Mutating a nanobody against a NifU domain protein from Theileria orientalis

A binder at this site has to cover hydrophobic side chains that lie among acidic and basic ones, on helices and an adjoining loop. Burying nonpolar surface is generally favorable, but stripping water from the charges beside it is costly unless they find new partners. The target was the NIF system FeS cluster assembly NifU C-terminal domain-containing protein of Theileria orientalis, and the binder was a nanobody.

Target sequence: MRPFRGFSSKAVIPESYSEQETEVVESIKMLIEKRIRPVIQQDGGDVSFVSYDPSTVGYVYVKLSGACVGCVQSDITLKHMIQGMLCHYLDEITAVYSVDDDNNIITSSSANY

Starting nanobody: QVQLVEYGGGSVQAGGYLRLSCVASGSIDSFYAMGWYRQAPGKERELVASILFYDKTNYADSVKGRFTISRDNAKNTVYLQMNSLKPEDTAVYYCAASRSLRRAFAYWGQGTQVTVSS

Structure prediction before any mutation:
């Protein structure tokens, strides 16, 4: 089975944000800092904000680090938890993706559908 | 459906203090913002104070320095400490909440009367 086409995609990193988009980015950063990082750090991991693509897709890109990074089950669980938290408070957001050090979107063998 | 109930209203002389409580029937972690509005007779409802999920606060100019909004997530409660009360603070005070950044305050309590006499 061929990889999903988004498998080779890089994170979108906008040059600038409008005032409304800046408000969304600040909320994302505060959700990560106050609600998400403490949970992940209990298990020896960490998360940082990379970018927000405010286009019609509404994607957030994060970098996961620490213990169990790259474990398929942990990555799927963390992505779903982060996505659920952000989508709950921010109608603009549809999905969260993790990226590597070169800002390539990290896909797992089970995450394609 | 989350319900909001206000407590702590009453009558007090000018210069006094009251603390209002707003107890939610579910987790207040589910709200992006919570706040207090008030409505005096013959006037429109106005925002008094609000607090975001990360504790950023906002106050009407008329209450800055006198009122403090806070919350306790473990008790699903938001507070309004009202100090140096003035007769102009007399109103029905309503607790309100919004689920997300862009959404209007859609959850409302029944209100509690605050009366400040000279």
């Amino acid at each position: 089975m061929r990889p999903f086409r988004g498998f080779s995609s890089k994170a979108v990193i906008p040059e600038s944000y409008s005032e409304q988009e800046t408000e969304v980015v600040e909320s994302i950063k505060m959700l990560i800092e106050k609600r998400i990082r403490p949970v992940i750090q209990q298990d020896g991991g960490d998360v940082s904000f990379v970018s927000y693509d405010p286009s019609t897709v509404g994607y957030v890109y994060v970098k996961l680090s620490g213990a169990c990074v790259g474990c398929v089950q942990s990555d799927i669980t963390l992505k779903h938890m982060i996505q659920g938290m952000l989508c709950h408070y921010l109608d603009e957001i549809t999905a969260v993706y993790s990226v590597d050090d070169d800002n390539n979107i990290i896909t797992s063998s089970s995450a394609n559908y | 459906q989350v319900q909001l109930v206000e407590y702590g209203g009453g009558s007090v002389q000018a210069g006094g203090y009251l603390r209002l409580s707003c107890v939610a029937s579910g987790s207040i972690d589910s709200f992006y913002a919570m706040g207090w509005y008030r409505q005096a007779p013959g006037k429109e409802r106005e925002l008094v104070a609000s607090i975001l999920f990360y504790d950023k606060t906002n106050y009407a100019d008329s209450v800055k320095g006198r009122f403090t909004i806070s919350r306790d997530n473990a008790k699903n409660t938001v507070y309004l400490q009202m100090n140096s009360l003035k007769p102009e603070d007399t109103a029905v005070y309503y607790c309100a909440a919004s689920r997300s950044l862009r959404r209007a305050f859609a959850y409302w309590g029944q209100g509690t009367q605050v009366t400040v006499s000279s």

Every structure and every effect on binding described here was computed, and none was measured. Residues are numbered sequentially along each chain, without an antibody numbering scheme. Each design was made from, and compared with, the best one so far, called the parent sequence.

The first design carried R102G in CDR3, where the arginine had formed a salt bridge with target E92. It ranked worse and was dropped. No reliable pose emerged, so the cause is uncertain, although glycine both removes the charge and loosens the backbone.

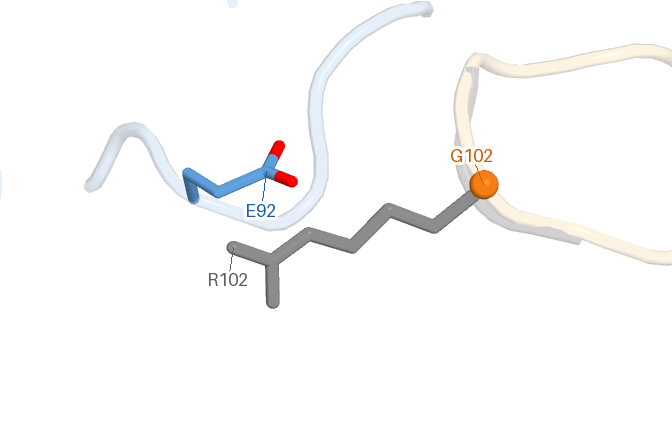
R102G near target E92, with the old side chain in gray, the new residue in orange and the target in blue. In every panel, a dashed line is a polar contact in that particular model; the text follows the consensus of the predictions, so the two can differ.

The neighboring mutation, R103F, replaced an arginine paired with target D91. The calculation strongly disfavored it. The nanobody could not be placed with confidence, but a phenyl ring is plausibly a poor substitute for a positive charge beside this acidic loop.

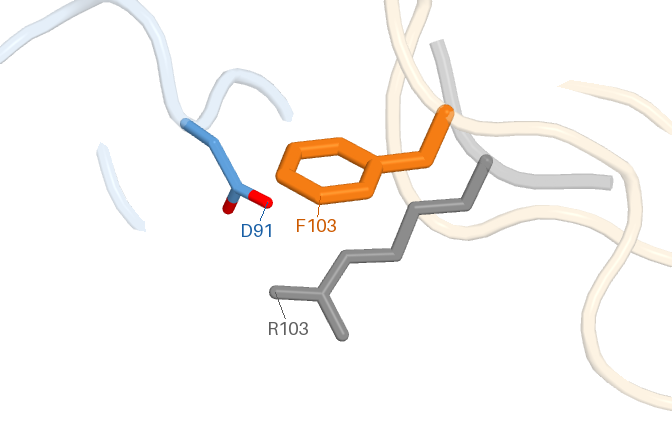
R103F beside target D91.

In CDR1, Y32L changed a tyrosine that hydrogen-bonded to target S27 and lay against target Y89. This design ranked far worse, again without a dependable pose. Leucine may have lacked the reach and broad face of an aromatic ring.

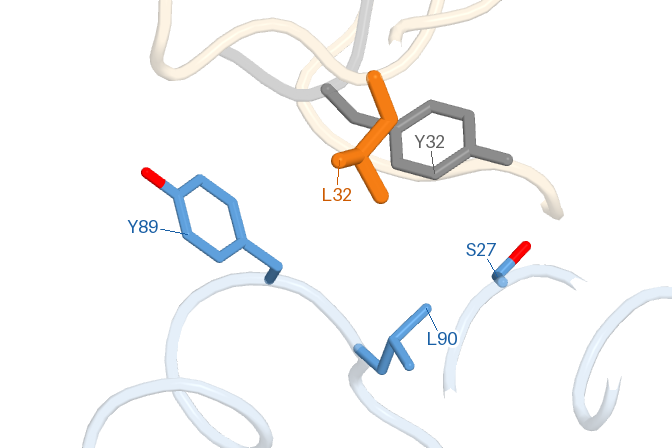
Y32L with target S27, Y89 and L90.

The next design combined D29K in CDR1, F53L in CDR2 and S100P in CDR3. D29 had made a salt bridge with target R35 and a backbone hydrogen bond to Y89, F53 had contacted target L31 and R35, and S100 had rested on target Y89. The combination was predicted to destabilize the complex greatly, and the starting sequence remained the parent. Repulsion between lysine and target R35, or strain from proline, could have contributed, but there was no trustworthy pose and no way to separate the mutations.

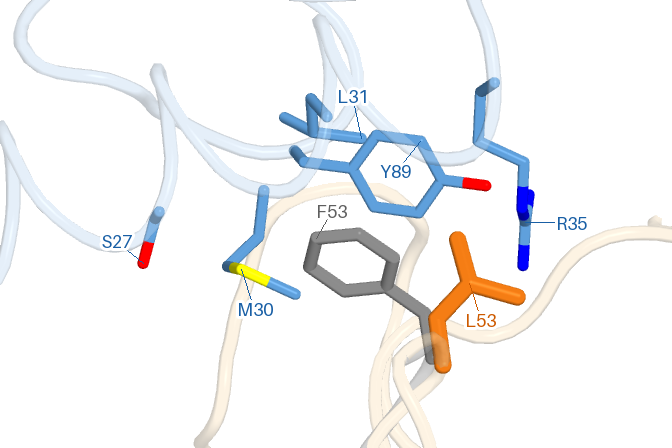
F53L, with the variant laid onto the earlier design's pose, among target S27, M30, L31, R35 and Y89.

L101N altered a CDR3 leucine that touched target E23, V24 and L90 and shared a main-chain hydrogen bond with Y89. It ranked better and became the parent sequence. Asparagine kept that bond and the L90 contact while adding hydrogen bonds to target E92 and the backbone of D91, against which binder R102 now also settled. An amide probably suited this polar loop because it could bond to groups that leucine could not.

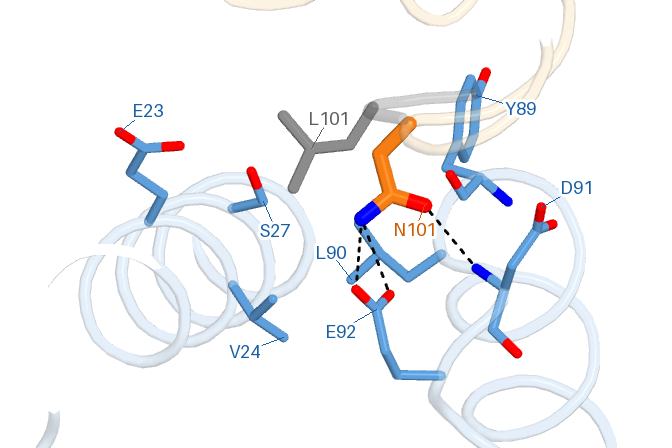
L101N with target E23, V24, S27 and Y89 through E92.

F53V shortened the CDR2 side chain that leaned on target L31. The calculation favored this mutation, and it was carried forward with N101. Valine lay against target Y89, while binder Y54 gained contact with target L31 and a hydrogen bond to S27. The smaller residue seems to have let its neighbor fit closer to the helix.

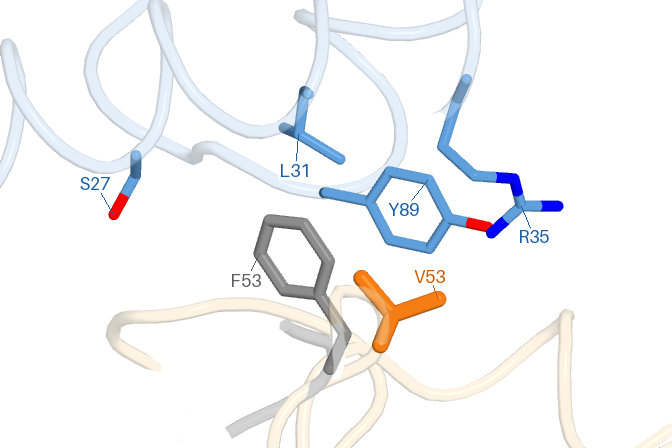
F53V among target S27, L31, R35 and Y89.

R99F replaced a CDR3 arginine that only grazed target H88 and Y89. The design ranked worse and was set aside. Phenylalanine made the same marginal contacts, so these do not explain the result.

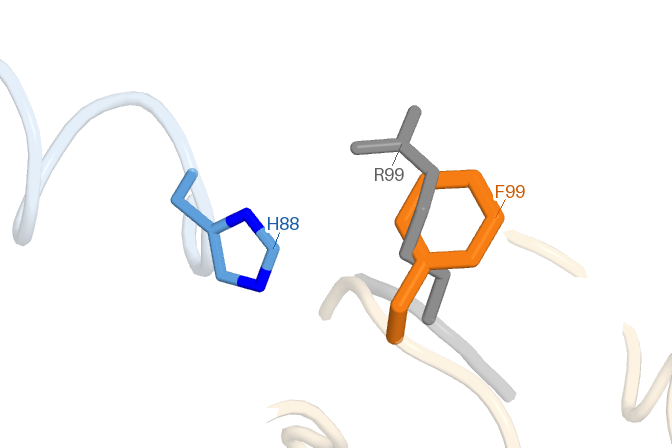
R99F near target H88.

D29N removed the charge from the aspartate that paired with target R35 and made a backbone hydrogen bond to Y89. The ranking was essentially unchanged, and the parent sequence stayed. Asparagine retained the backbone bond and hydrogen-bonded to R35, apparently an adequate substitute for the salt bridge.

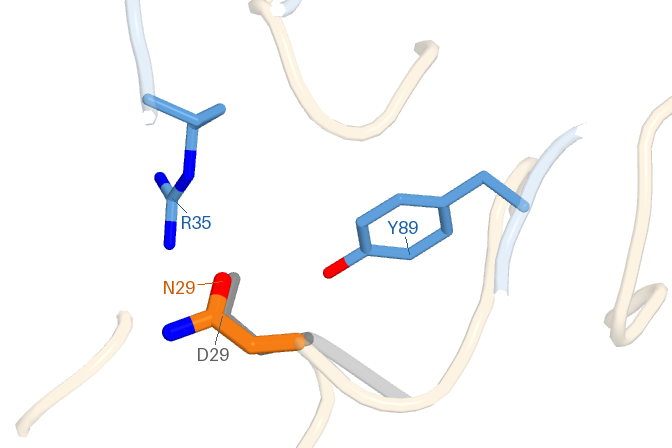
D29N with target R35 and Y89.

Y32W was then combined with N58K in CDR2 and F105Y in CDR3. In the parent, Y32 bonded to target S27 and touched Y89 and L90, while the other two residues had no persistent target contact. The set was predicted to stabilize the complex, and all three mutations entered the parent sequence. Tryptophan spanned target L31, Y89 and L90, although neither it nor binder Y54 now hydrogen-bonded to S27. K58 and Y105 still lacked steady contacts. Wider hydrophobic coverage by the indole is a reasonable explanation, but Y32W was never tested alone.

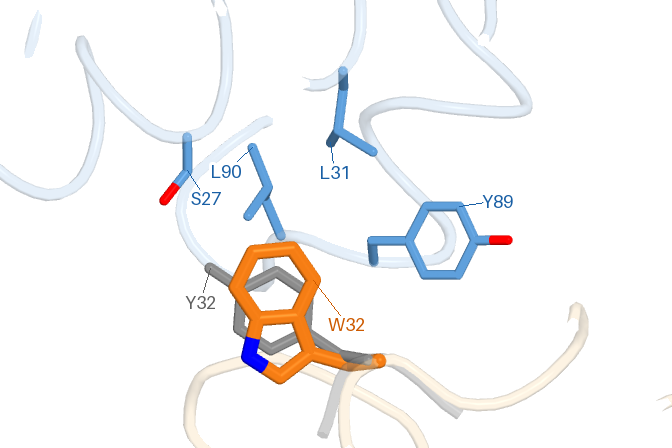
Y32W with target S27, L31, Y89 and L90.

V53F restored the original phenylalanine in place of the valine resting on target Y89. It ranked far worse and was discarded. The ring reached target M30, L31, K34 and R35, but binder D29 traded its salt bridge and its bond to Y89 for a backbone bond to R35, and binder S30 lost its bond to target H88. The bulky side chain probably gained its contacts at the price of displacing CDR1.

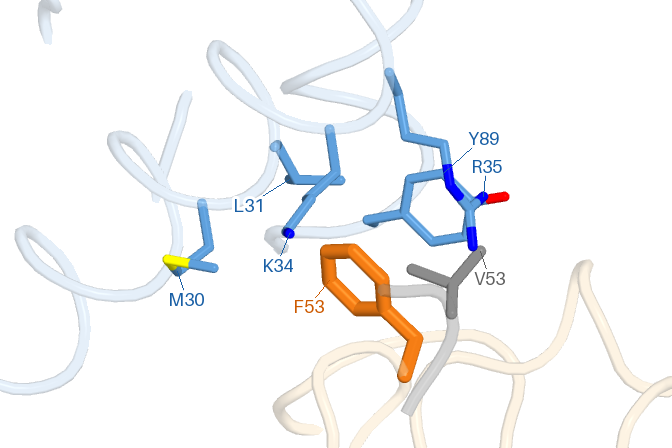
V53F among target M30, L31, K34, R35 and Y89.

R99A trimmed the arginine at the fringe of target H88 and Y89. The calculation was indifferent, so arginine was retained. Alanine brushed the same residues, which suggests that the earlier penalty for phenylalanine came from its ring rather than from the loss of charge.

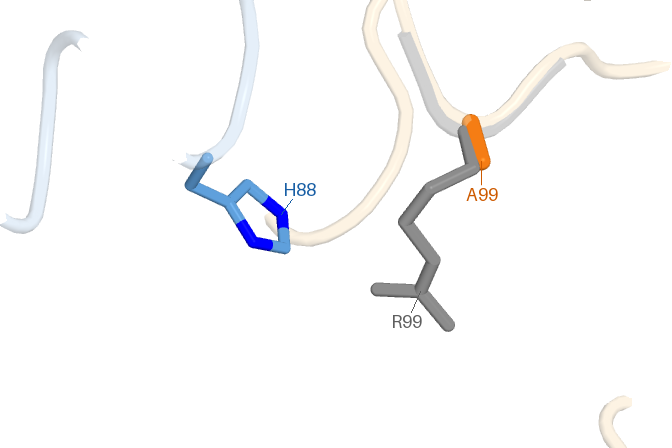
R99A near target H88.

In CDR1, S30A changed a serine with a backbone hydrogen bond to target H88. This design ranked about level with the parent and was not adopted. The bond survived, and binder W32 picked up contact with target S27. The serine hydroxyl appeared dispensable.

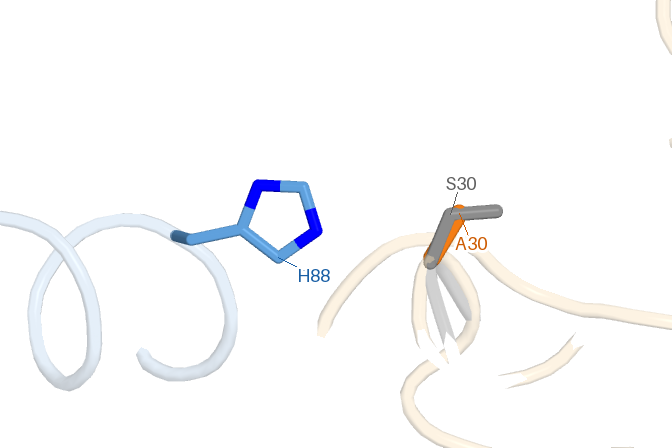
S30A beside target H88.

Another design joined D29N, Y54L and S100G. D29 had paired with target R35, Y54 had covered target M30, L31 and K34, and S100 had touched target Y89 while hydrogen-bonding to D91. The calculation disfavored the trio, leaving the parent in place. N29 still bonded to R35, but leucine fell short of K34, and glycine lost the D91 bond and most of the Y89 contact. Since D29N alone had been neutral in an earlier parent, the cost more likely arose at position 54, position 100 or both.

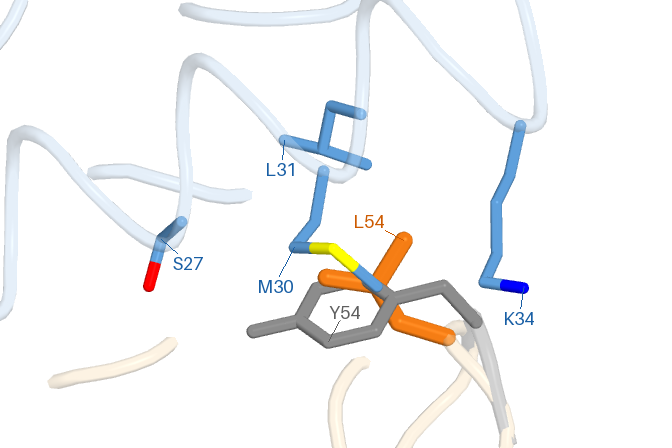
Y54L with target S27, M30, L31 and K34.

D29L, S30V and S100Q together replaced residues that made polar contacts with target R35, H88, Y89 and D91. A large destabilization was predicted, and none was kept. Leucine preserved the backbone bond to Y89 but merely lay against R35, while valine and glutamine made only glancing contacts. Binder R102 also lost a salt bridge that it made with target E23 in the parent. The combined loss of polar bonds may account for the outcome, though no single mutation can be blamed.

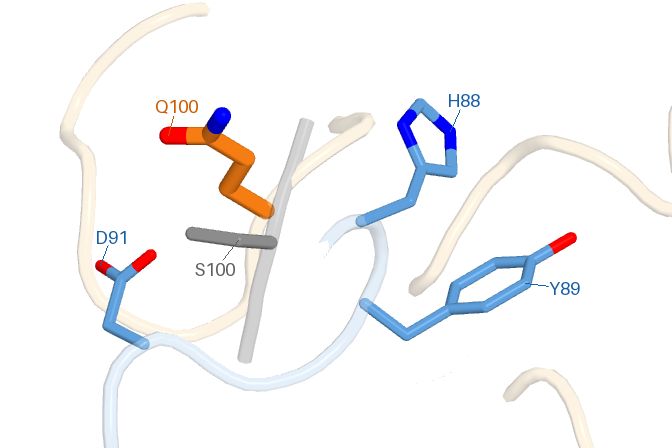
S100Q with target H88, Y89 and D91.

N101L put leucine back in place of the asparagine that engaged the target from Y89 through E92. It ranked far worse, so asparagine stayed. Leucine touched target E23 and V24 instead, the hydrogen bonds at this position disappeared, and binder R102 came away from target D91. This supported the inference that the amide anchored CDR3 to the acidic loop.

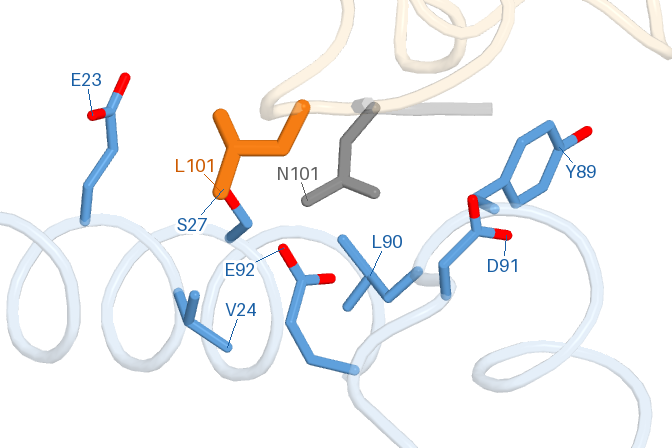
N101L with target E23, V24, S27 and Y89 through E92.

D29E, F31L and Y54N changed, respectively, the partner of target R35, a CDR1 residue that skimmed target Y89, and the tyrosine lying across target M30, L31 and K34. The design was strongly disfavored and was not retained. Glutamate kept the backbone bond to Y89 but made no salt bridge, the new leucine remained peripheral, and asparagine reached only M30. Binder W32 also lost target L31, and R102 lost its pairing with target E23. Reduced coverage of the helix and poorer charge geometry are both plausible causes.

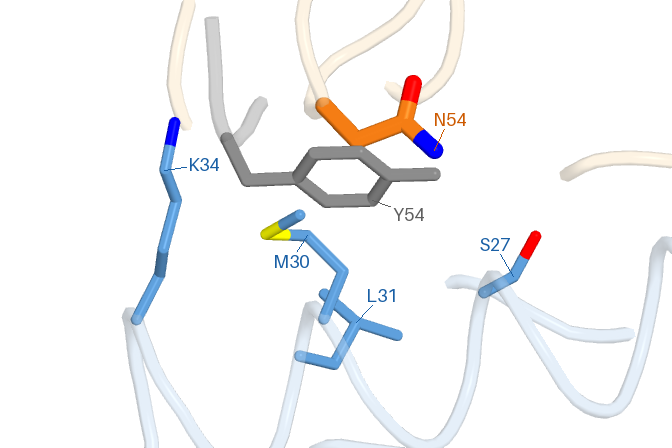
Y54N with target S27, M30, L31 and K34.

The best design overall carried Y32W, F53V, N58K, L101N and F105Y. It ranked far better than the starting nanobody, and its interface was predicted with confidence.

Final nanobody: QVQLVEYGGGSVQAGGYLRLSCVASGSIDSFWAMGWYRQAPGKERELVASILVYDKTKYADSVKGRFTISRDNAKNTVYLQMNSLKPEDTAVYYCAASRSNRRAYAYWGQGTQVTVSS

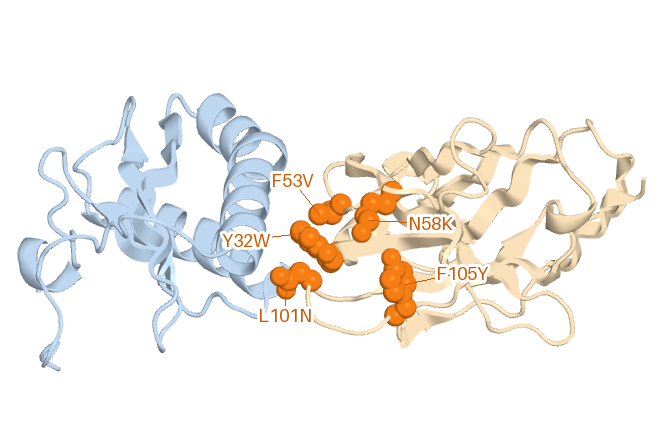
The final complex, with the target in pale blue, the nanobody in pale orange and the side chains that differ from the start as orange spheres.

Against this target, the predictions favor a binder that covers the hydrophobic patch of L31, Y89 and L90 and bonds to the polar groups around it. On the nanobody, that coverage came from a large aromatic residue at 32, a compact valine at 53 and a tyrosine at 54, although 54 was only varied alongside other positions. Facing the target's acidic residues, the predictions favor asparagine at 101 and arginines at 102 and 103, with serine at 100 supplying a further hydrogen bond. Aspartate or asparagine at binder position 29 suited target R35, and positions 30 and 99 tolerated alanine. The substitutions to avoid, by these calculations, are phenylalanine at 53, 99 or 103, leucine at 32 or 101, glycine at 102, and combinations that strip the polar bonds from positions 29, 30 and 100.